The site on this Asp23/Gls24 family envelope stress response protein, from an unclassified Streptomyces, posed a mixed chemical problem. A strand offered backbone hydrogen bonds, while the neighbouring helix placed a nonpolar valine among charged side chains. A binder had to cover the greasy patch while accommodating the polar groups around it.

Target, possibly one domain of the protein: MTSQPSMAAQLATVIEQVPGVAFLKPDLTTRLRSALNTARPTRPRGGLDVRRADDGTWTVRADIVIHAHARAVDTTRDTHDAIARELAQLMPDQPCDITVTVTGAV

Starting minibinder, 69 residues: MSEELRKAKLLIFRFEDDDGSRYFIFIVDADASPSDAFKRIVRFALANNMELTLTKRDGKYIYKLRPRA

Here is the predicted structure of the unmutated complex.
């Protein structure tokens, strides 16, 4: 047993260090909405979702809030690339599908 | 993919979801700089109840602006 902390925890640390990122979005509102939707409760909720798809592809979804003065286009790209770099180090031969969403600015 | 699309720094496609809401897709080559116009559009959109989503495919950053729920 060698992979602790979880990959999600390692990715969260990387994301929070990206210049312009204020924080990963808290999950409270999304979790409540998902609880009312009973179709498929298989999605983890939170600002960061790390899963392995049926075809072996790692799927990462990150919902972030940026600082009000940050350049959203650049910050989103930098966050995506930071996740990609970290995944390449953790899982060098694994295909990864990364989605980053900026849900607001503070 | 057409050569015109590959050379473009920014392509804007307008789409409509099943519920009638509209969203926009912007495609930027990974080795290109986003235009100042696109950066201003995104800033305005985020201030007006929209969210920005990014994925990467085939050396291109695919940005999507859509209304926040």
């Amino acid at each position: 047993m060698t992979s602790q902390p979880s990959m999600a925890a390692q990715l969260a640390t990387v994301i929070e260090q990206v210049p312009g990122v204020a924080f990963l979005k808290p999950d409270l509102t999304t979790r409540l909405r998902s609880a009312l939707n009973t179709a498929r409760p298989t999605r983890p909720r939170g600002g960061l979702d790390v899963r392995r798809a049926d075809d072996g592809t790692w799927t990462v979804r990150a919902d972030i809030v940026i600082h009000a003065h940050a350049r959203a286009v650049d910050t989103t790209r930098d966050t995506h690339d930071a996740i990609a770099r970290e995944l390449a180090q953790l899982m060098p031969d694994q295909p990864c599908d990364i989605t980053v969403t900026v849900t607001g600015a503070v | 993919m057409s050569e015109e699309l590959r050379k473009a720094k920014l392509l804007i496609f307008r789409f409509e979801d099943d519920d009638g809401s509209r969203y926009f897709i912007f495609i930027v080559d990974a080795d290109a700089s986003p235009s100042d116009a696109f950066k201003r559009i995104v800033r305005f959109a985020l201030a007006n109840n929209m969210e920005l989503t990014l994925t990467k495919r085939d050396g291109k950053y695919i940005y999507k602006l859509r209304p926040r729920a």

The binder's third strand paired with the target's, L52 bonding to target V102 and L54 to target V100. Binder P34, F38, K39, V42 and Y63 surrounded target V73. A script chose the swaps, and each mutant was compared with the working design, the best so far. All structures and outcomes here were computed, and none was measured.

## Mutant 1

P34S, L52N and Y61H together ranked far worse, with no reliable pose. P34 had touched target V73, strand residue L52 target T76, and Y61 target R77 and D81. Smaller or more polar replacements may have thinned this nonpolar cover.

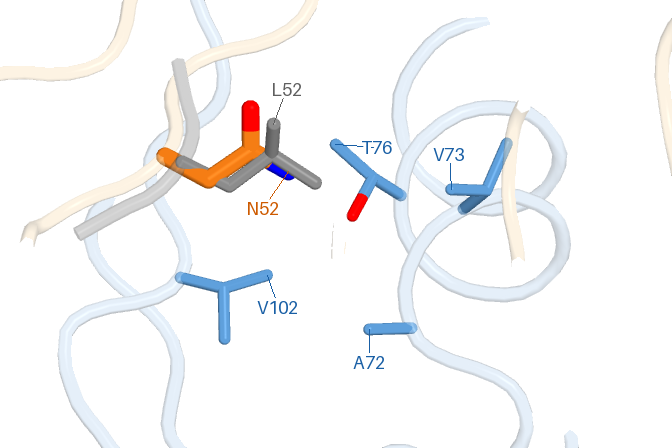
L52N on the earlier pose near target V73, T76 and V102, with the old side chain gray, the new orange and target residues blue. Here and below, any dashes link polar atoms that lie close in one sampled model; only those that persist from model to model count as bonds in the text.

## Mutant 2

With L46M, L52T, L54P and Y63L, predicted binding was much weaker and the pose uncertain. Proline lacks an amide hydrogen, so it plausibly disrupted the strand pairing between binder position 54 and target V100.

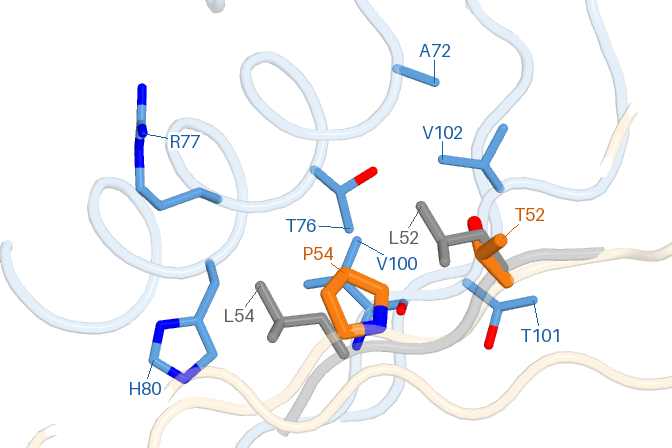
L54P and L52T on the earlier pose, beside target T76, V100 and V102.

## Mutant 3

L46F, T53Y, R57K and Y61H were predicted to be strongly deleterious. No dependable complex emerged. T53 had hydrogen-bonded to target T101 and helix residue L46 had rested on target V102, so bulky rings may have fitted poorly there.

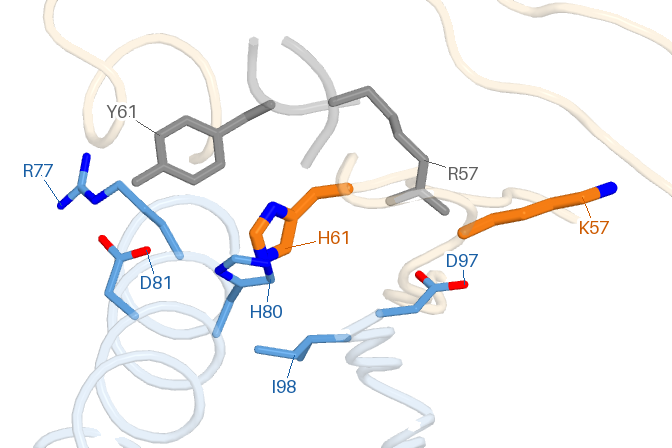
Y61H and R57K on the earlier pose, near target R77, D81 and D97.

## Mutant 4

The mutant carrying P34L, E51R, T53L and R57I ranked much worse. L34 still touched target V73 and R51 target T101, but L53 could only pack against T101, and I57 lost the salt bridge to target D97. Those missing polar links probably outweighed a new bond from binder T55 to the backbone of target I98.

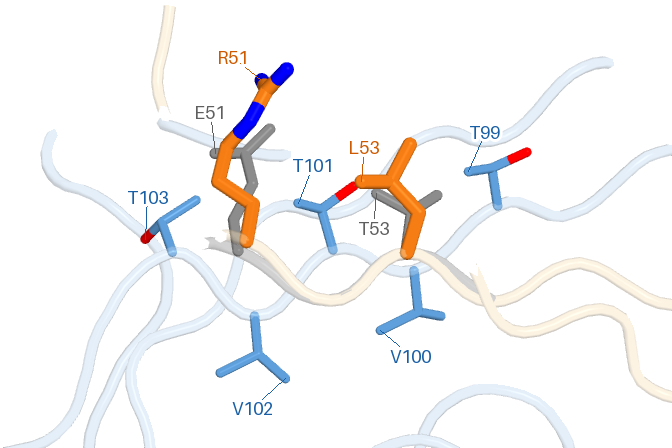
E51R and T53L beside target T101 and T103.

## Mutant 5

Predicted binding was far weaker after T53I, L54E, K56Q and R57F, leaving no credible pose. L54 had nestled against target T76, R77 and H80, where a partly buried carboxylate could be costly. The side chains that bonded to target T101 and D97 were also gone.

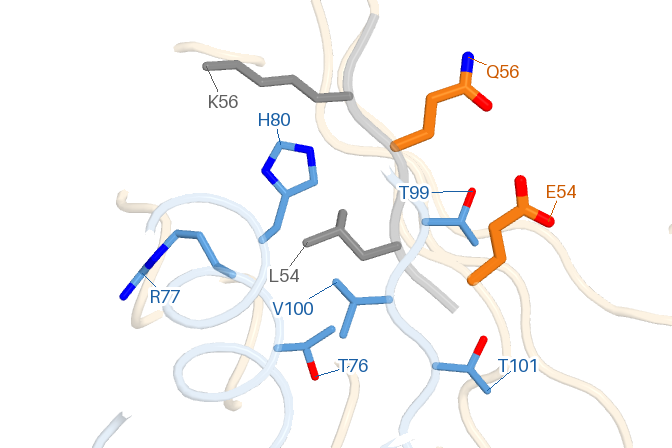
L54E and K56Q on the earlier pose, near target T76, R77 and H80.

## Mutant 6

L46N, L54Y and Y63F ranked far worse and could not be placed with confidence. Phenylalanine lacked the hydroxyl with which binder Y63 could bond to the backbone of target V73, and both leucine sites changed in size or polarity.

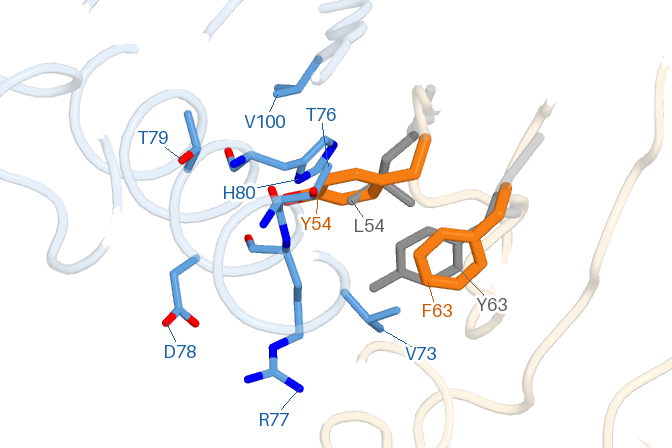
L54Y and Y63F on the earlier pose, beside target V73, T76 and H80.

## Mutant 7

The combination L46Q, K56R and Y63H was predicted to be highly deleterious, and its pose was unresolved. Glutamine brought polarity to the contact with target V102, while histidine may have been too short to replace tyrosine at target V73.

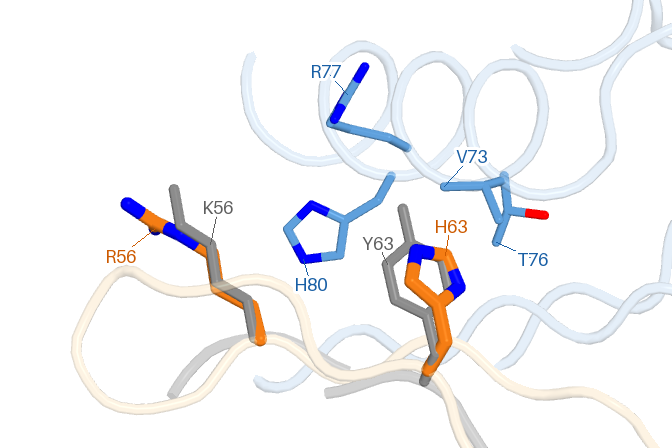
Y63H and K56R with target V73, R77 and H80.

## Mutant 8

K39R, V42A, K56S and Y63M gave much weaker predicted binding, without a trustworthy pose. Three of the replaced side chains had surrounded target V73, so a looser enclosure was one possible cause.

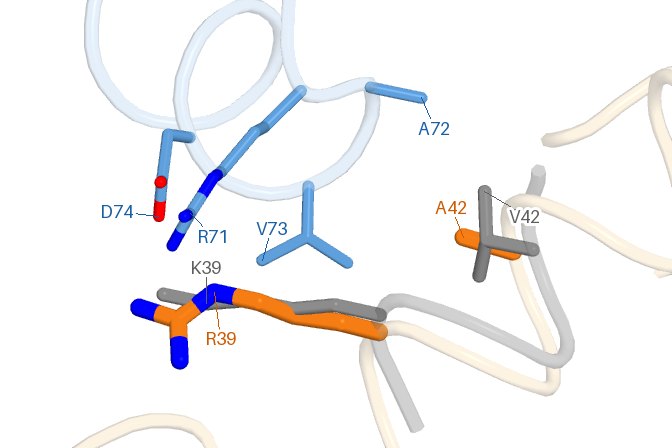
K39R and V42A near target R71, V73 and D74.

## Mutant 9

L54Q, Y61Q and Y63R ranked far worse, and no convincing complex formed. A leucine and two rings lying against the target helix had become flexible polar chains, presumably sacrificing hydrophobic burial.

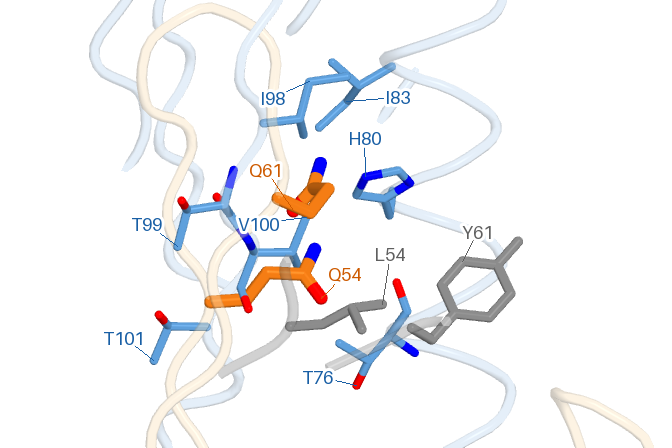
L54Q and Y61Q on the earlier pose, near target T76, H80 and V100.

## Mutant 10

With P34N, K39A and E51N, predicted binding was stronger. Proline in the binder loop had only touched target V73. N34 kept that contact and hydrogen-bonded to target R71, D74 and the V73 backbone, as suits a residue that both donates and accepts.

A39 gave up lysine's salt bridge to target D74 and leaned on target R71, while N51 reached target T103 as well as T101. Binder D36 gained a salt bridge to R71, and binder A32 a backbone bond to target R77. This network probably explained the gain, though no swap was tested alone. The mutant became the working design.

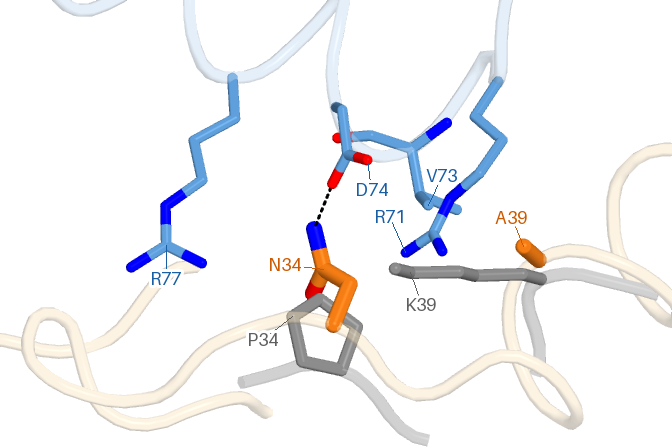
P34N and K39A among target R71, V73, D74 and R77.

## Mutant 11

D36T, R43K and Y61N were predicted to be about neutral. T36 lost the salt bridge to target R71, K43 the bond to the backbone of target A68, and N61 the bond to target D81 and most ring packing. Binder K56 now paired with D81, perhaps compensating. The swaps were not kept.

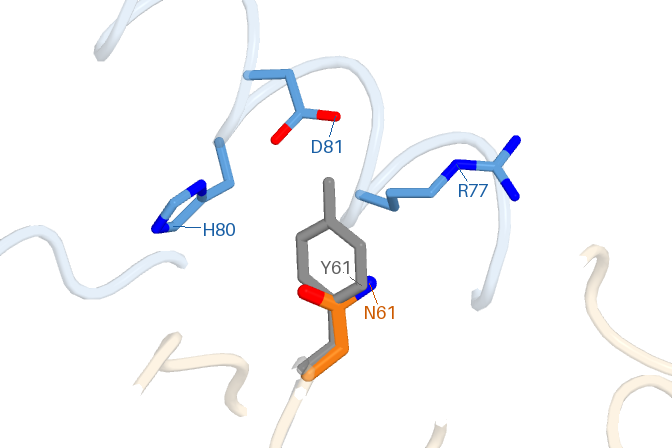
Y61N near target R77, H80 and D81.

## Mutant 12

F38L, L54P and K56R ranked much worse, with the pose in doubt. Proline again removed a backbone donor facing the target strand, and the binder helix lost a ring that had covered target V73.

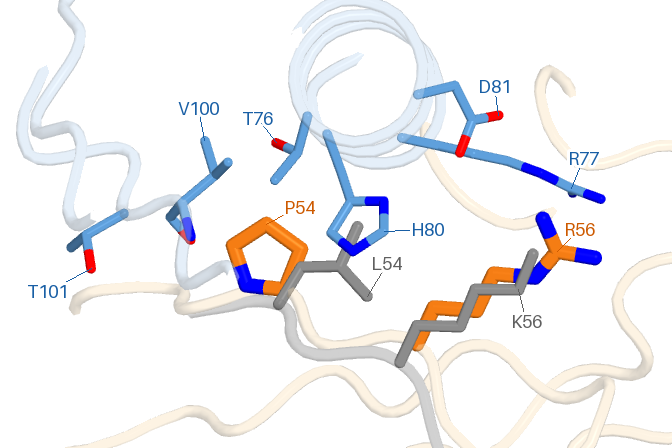
L54P and K56R on the earlier pose, beside target H80 and V100.

## Mutant 13

V28I, S33P, R43N and Y61F were predicted to be beneficial. The shorter N43 traded arginine's bond to the backbone of target A68 for bonds to those of target A70 and A72. F61 gave up the bond to target D81 and packed against target R77 and H80, suggesting that the hydroxyl was dispensable. I28 and P33, like their predecessors, only grazed R77, so contacts did not explain any contribution from them. All four swaps passed into the working design.

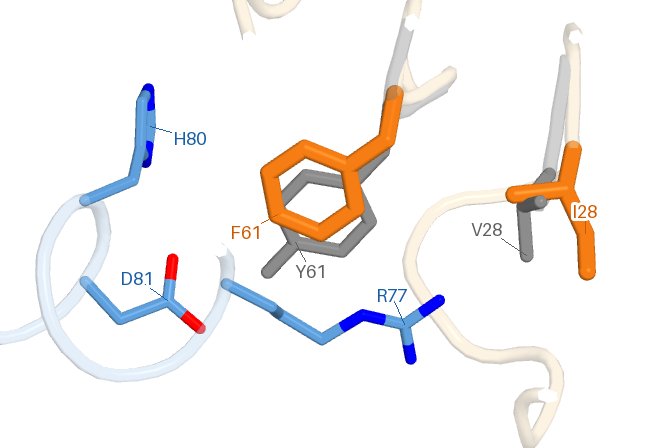
Y61F and V28I near target R77, H80 and D81.

## Mutant 14

Predicted binding was much weaker with V42A, L52F and Y63G. F52 kept the strand pairing and reached target V73, but A42 scarcely met that valine and G63 lost both its packing and its hydrogen bond there. Binder N34 also lost bonds to target V73 and R77, and binder R57 its salt bridge. The new ring apparently could not compensate.

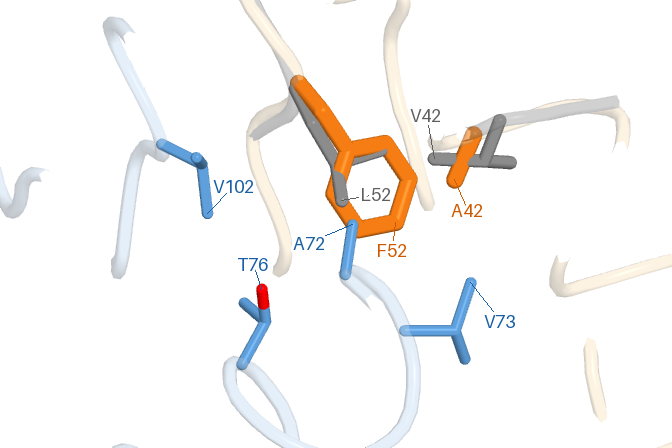
L52F and V42A beside target A72, V73 and V102.

## Mutant 15

L46A, Y63M and R68A ranked far worse and yielded no secure pose. Alanine offered little to cover target V102, and the swaps removed side chains that had bonded to the backbone of target V73 and T103.

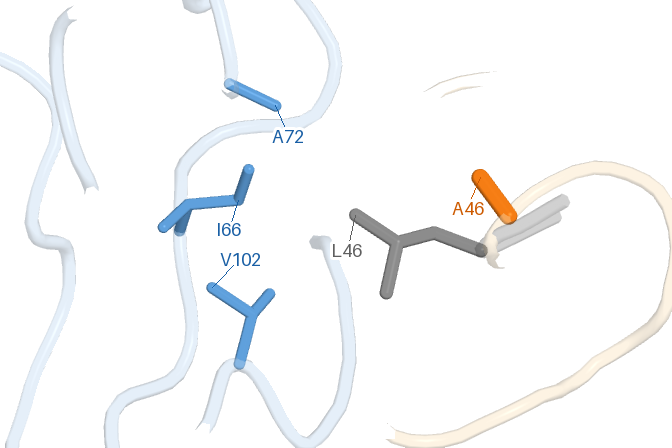
L46A near target I66, A72 and V102.

## Mutant 16

Together, F38M, N51S and R57L were predicted to be severely deleterious, and the placement was unreliable. Losing the ring on target V73 or the charge facing target D97 could have mattered, as could shortening the contact with target T103.

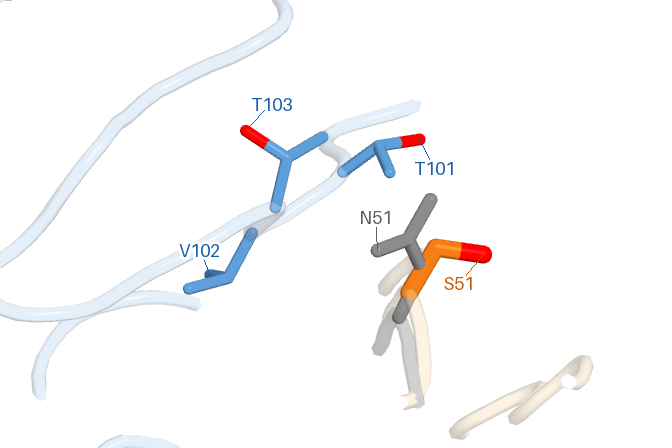
N51S on the earlier pose, beside target T101, V102 and T103.

## Mutant 17

S35N, L46F and K56L ranked much worse, and the binder sat differently. L56, whose predecessor had touched target H80, took over L54's role at target T76, R77 and V100, suggesting a slipped strand register. N35, formerly a serine grazing target R71, reached target V73 and D74, while F46 lost the contact with target V102.

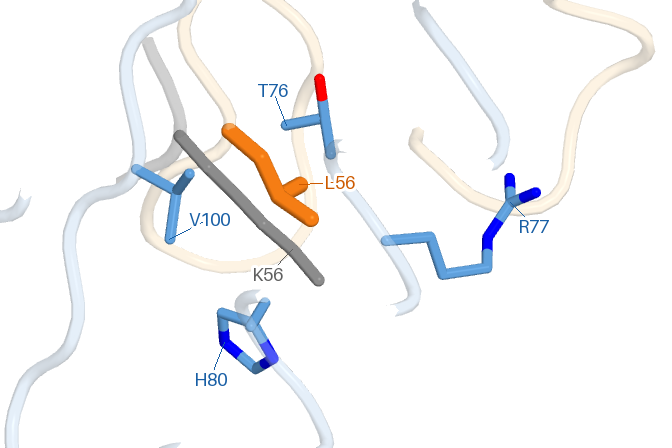
K56L near target T76, R77, H80 and V100, with the old binder laid onto the new pose.

## Mutant 18

N34Q, L46K, L52I and T53H made predicted binding far weaker, with no settled pose. Glutamine's extra methylene may have misaligned the loop's bonds to target D74 and R77, and lysine put a charge beside nonpolar target V102.

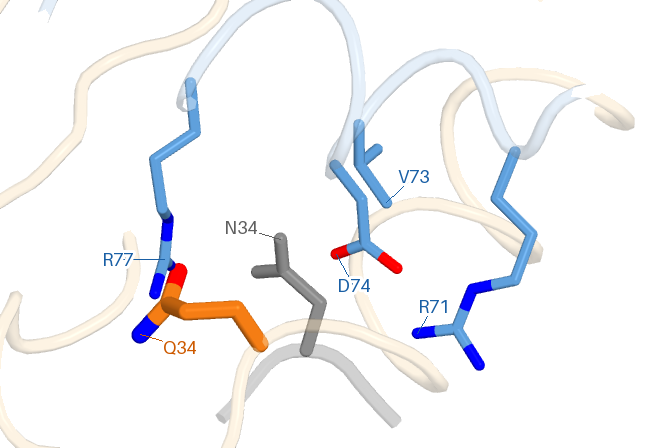
N34Q on the earlier pose, among target R71, V73, D74 and R77.

## Mutant 19

The set N34K, N43V, N51F and K56Y ranked far worse, its pose undetermined. Lysine could not accept hydrogen bonds as N34 could, and valine's side chain could make none with the backbone of target A70 and A72.

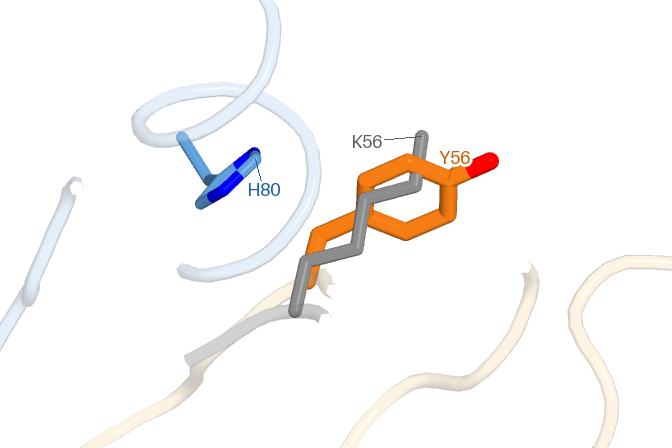
K56Y on the earlier pose, beside target H80.

## What the target favored

Mutant 13 was the best overall, ranking far better than the start with a confidently predicted interface. It carried V28I, S33P, P34N, K39A, R43N, E51N and Y61F.

Final sequence: MSEELRKAKLLIFRFEDDDGSRYFIFIIDADAPNSDAFARIVNFALANNMNLTLTKRDGKFIYKLRPRA

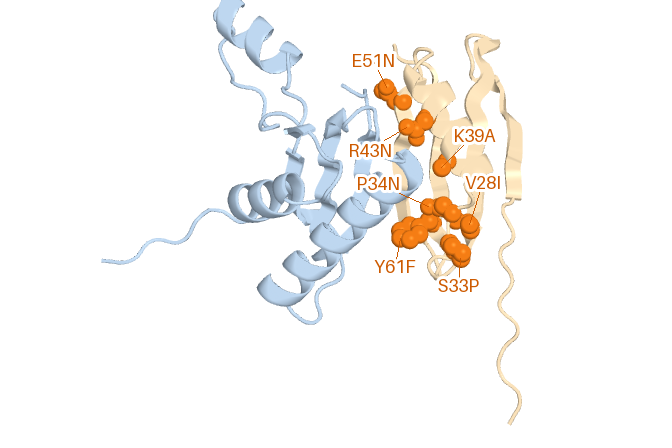
The final complex, target pale blue and binder pale orange, with side chains that differ from the start as orange spheres.

Because swaps always came in groups, preferences at single positions remained inferences. The predictions favored an intact binder strand, with L52 and L54 pairing to target V102 and V100, T53 bonding to target T101 and R57 to target D97. They favored nonpolar cover from binder F38 and V42 on target V73 and from L46 on V102, with Y63 supplying both a ring and a hydrogen bond at V73. Compact amides at binder 34 and 43 suited the polar start of the target helix, while position 61 tolerated phenylalanine or asparagine.

The changes to avoid, by the same predictions, were proline or polar residues in place of the strand leucines, loss of the polar groups at binder 53 and 57, and smaller side chains around target V73. Every mutant that replaced binder L46, L54 or Y63 ranked far worse.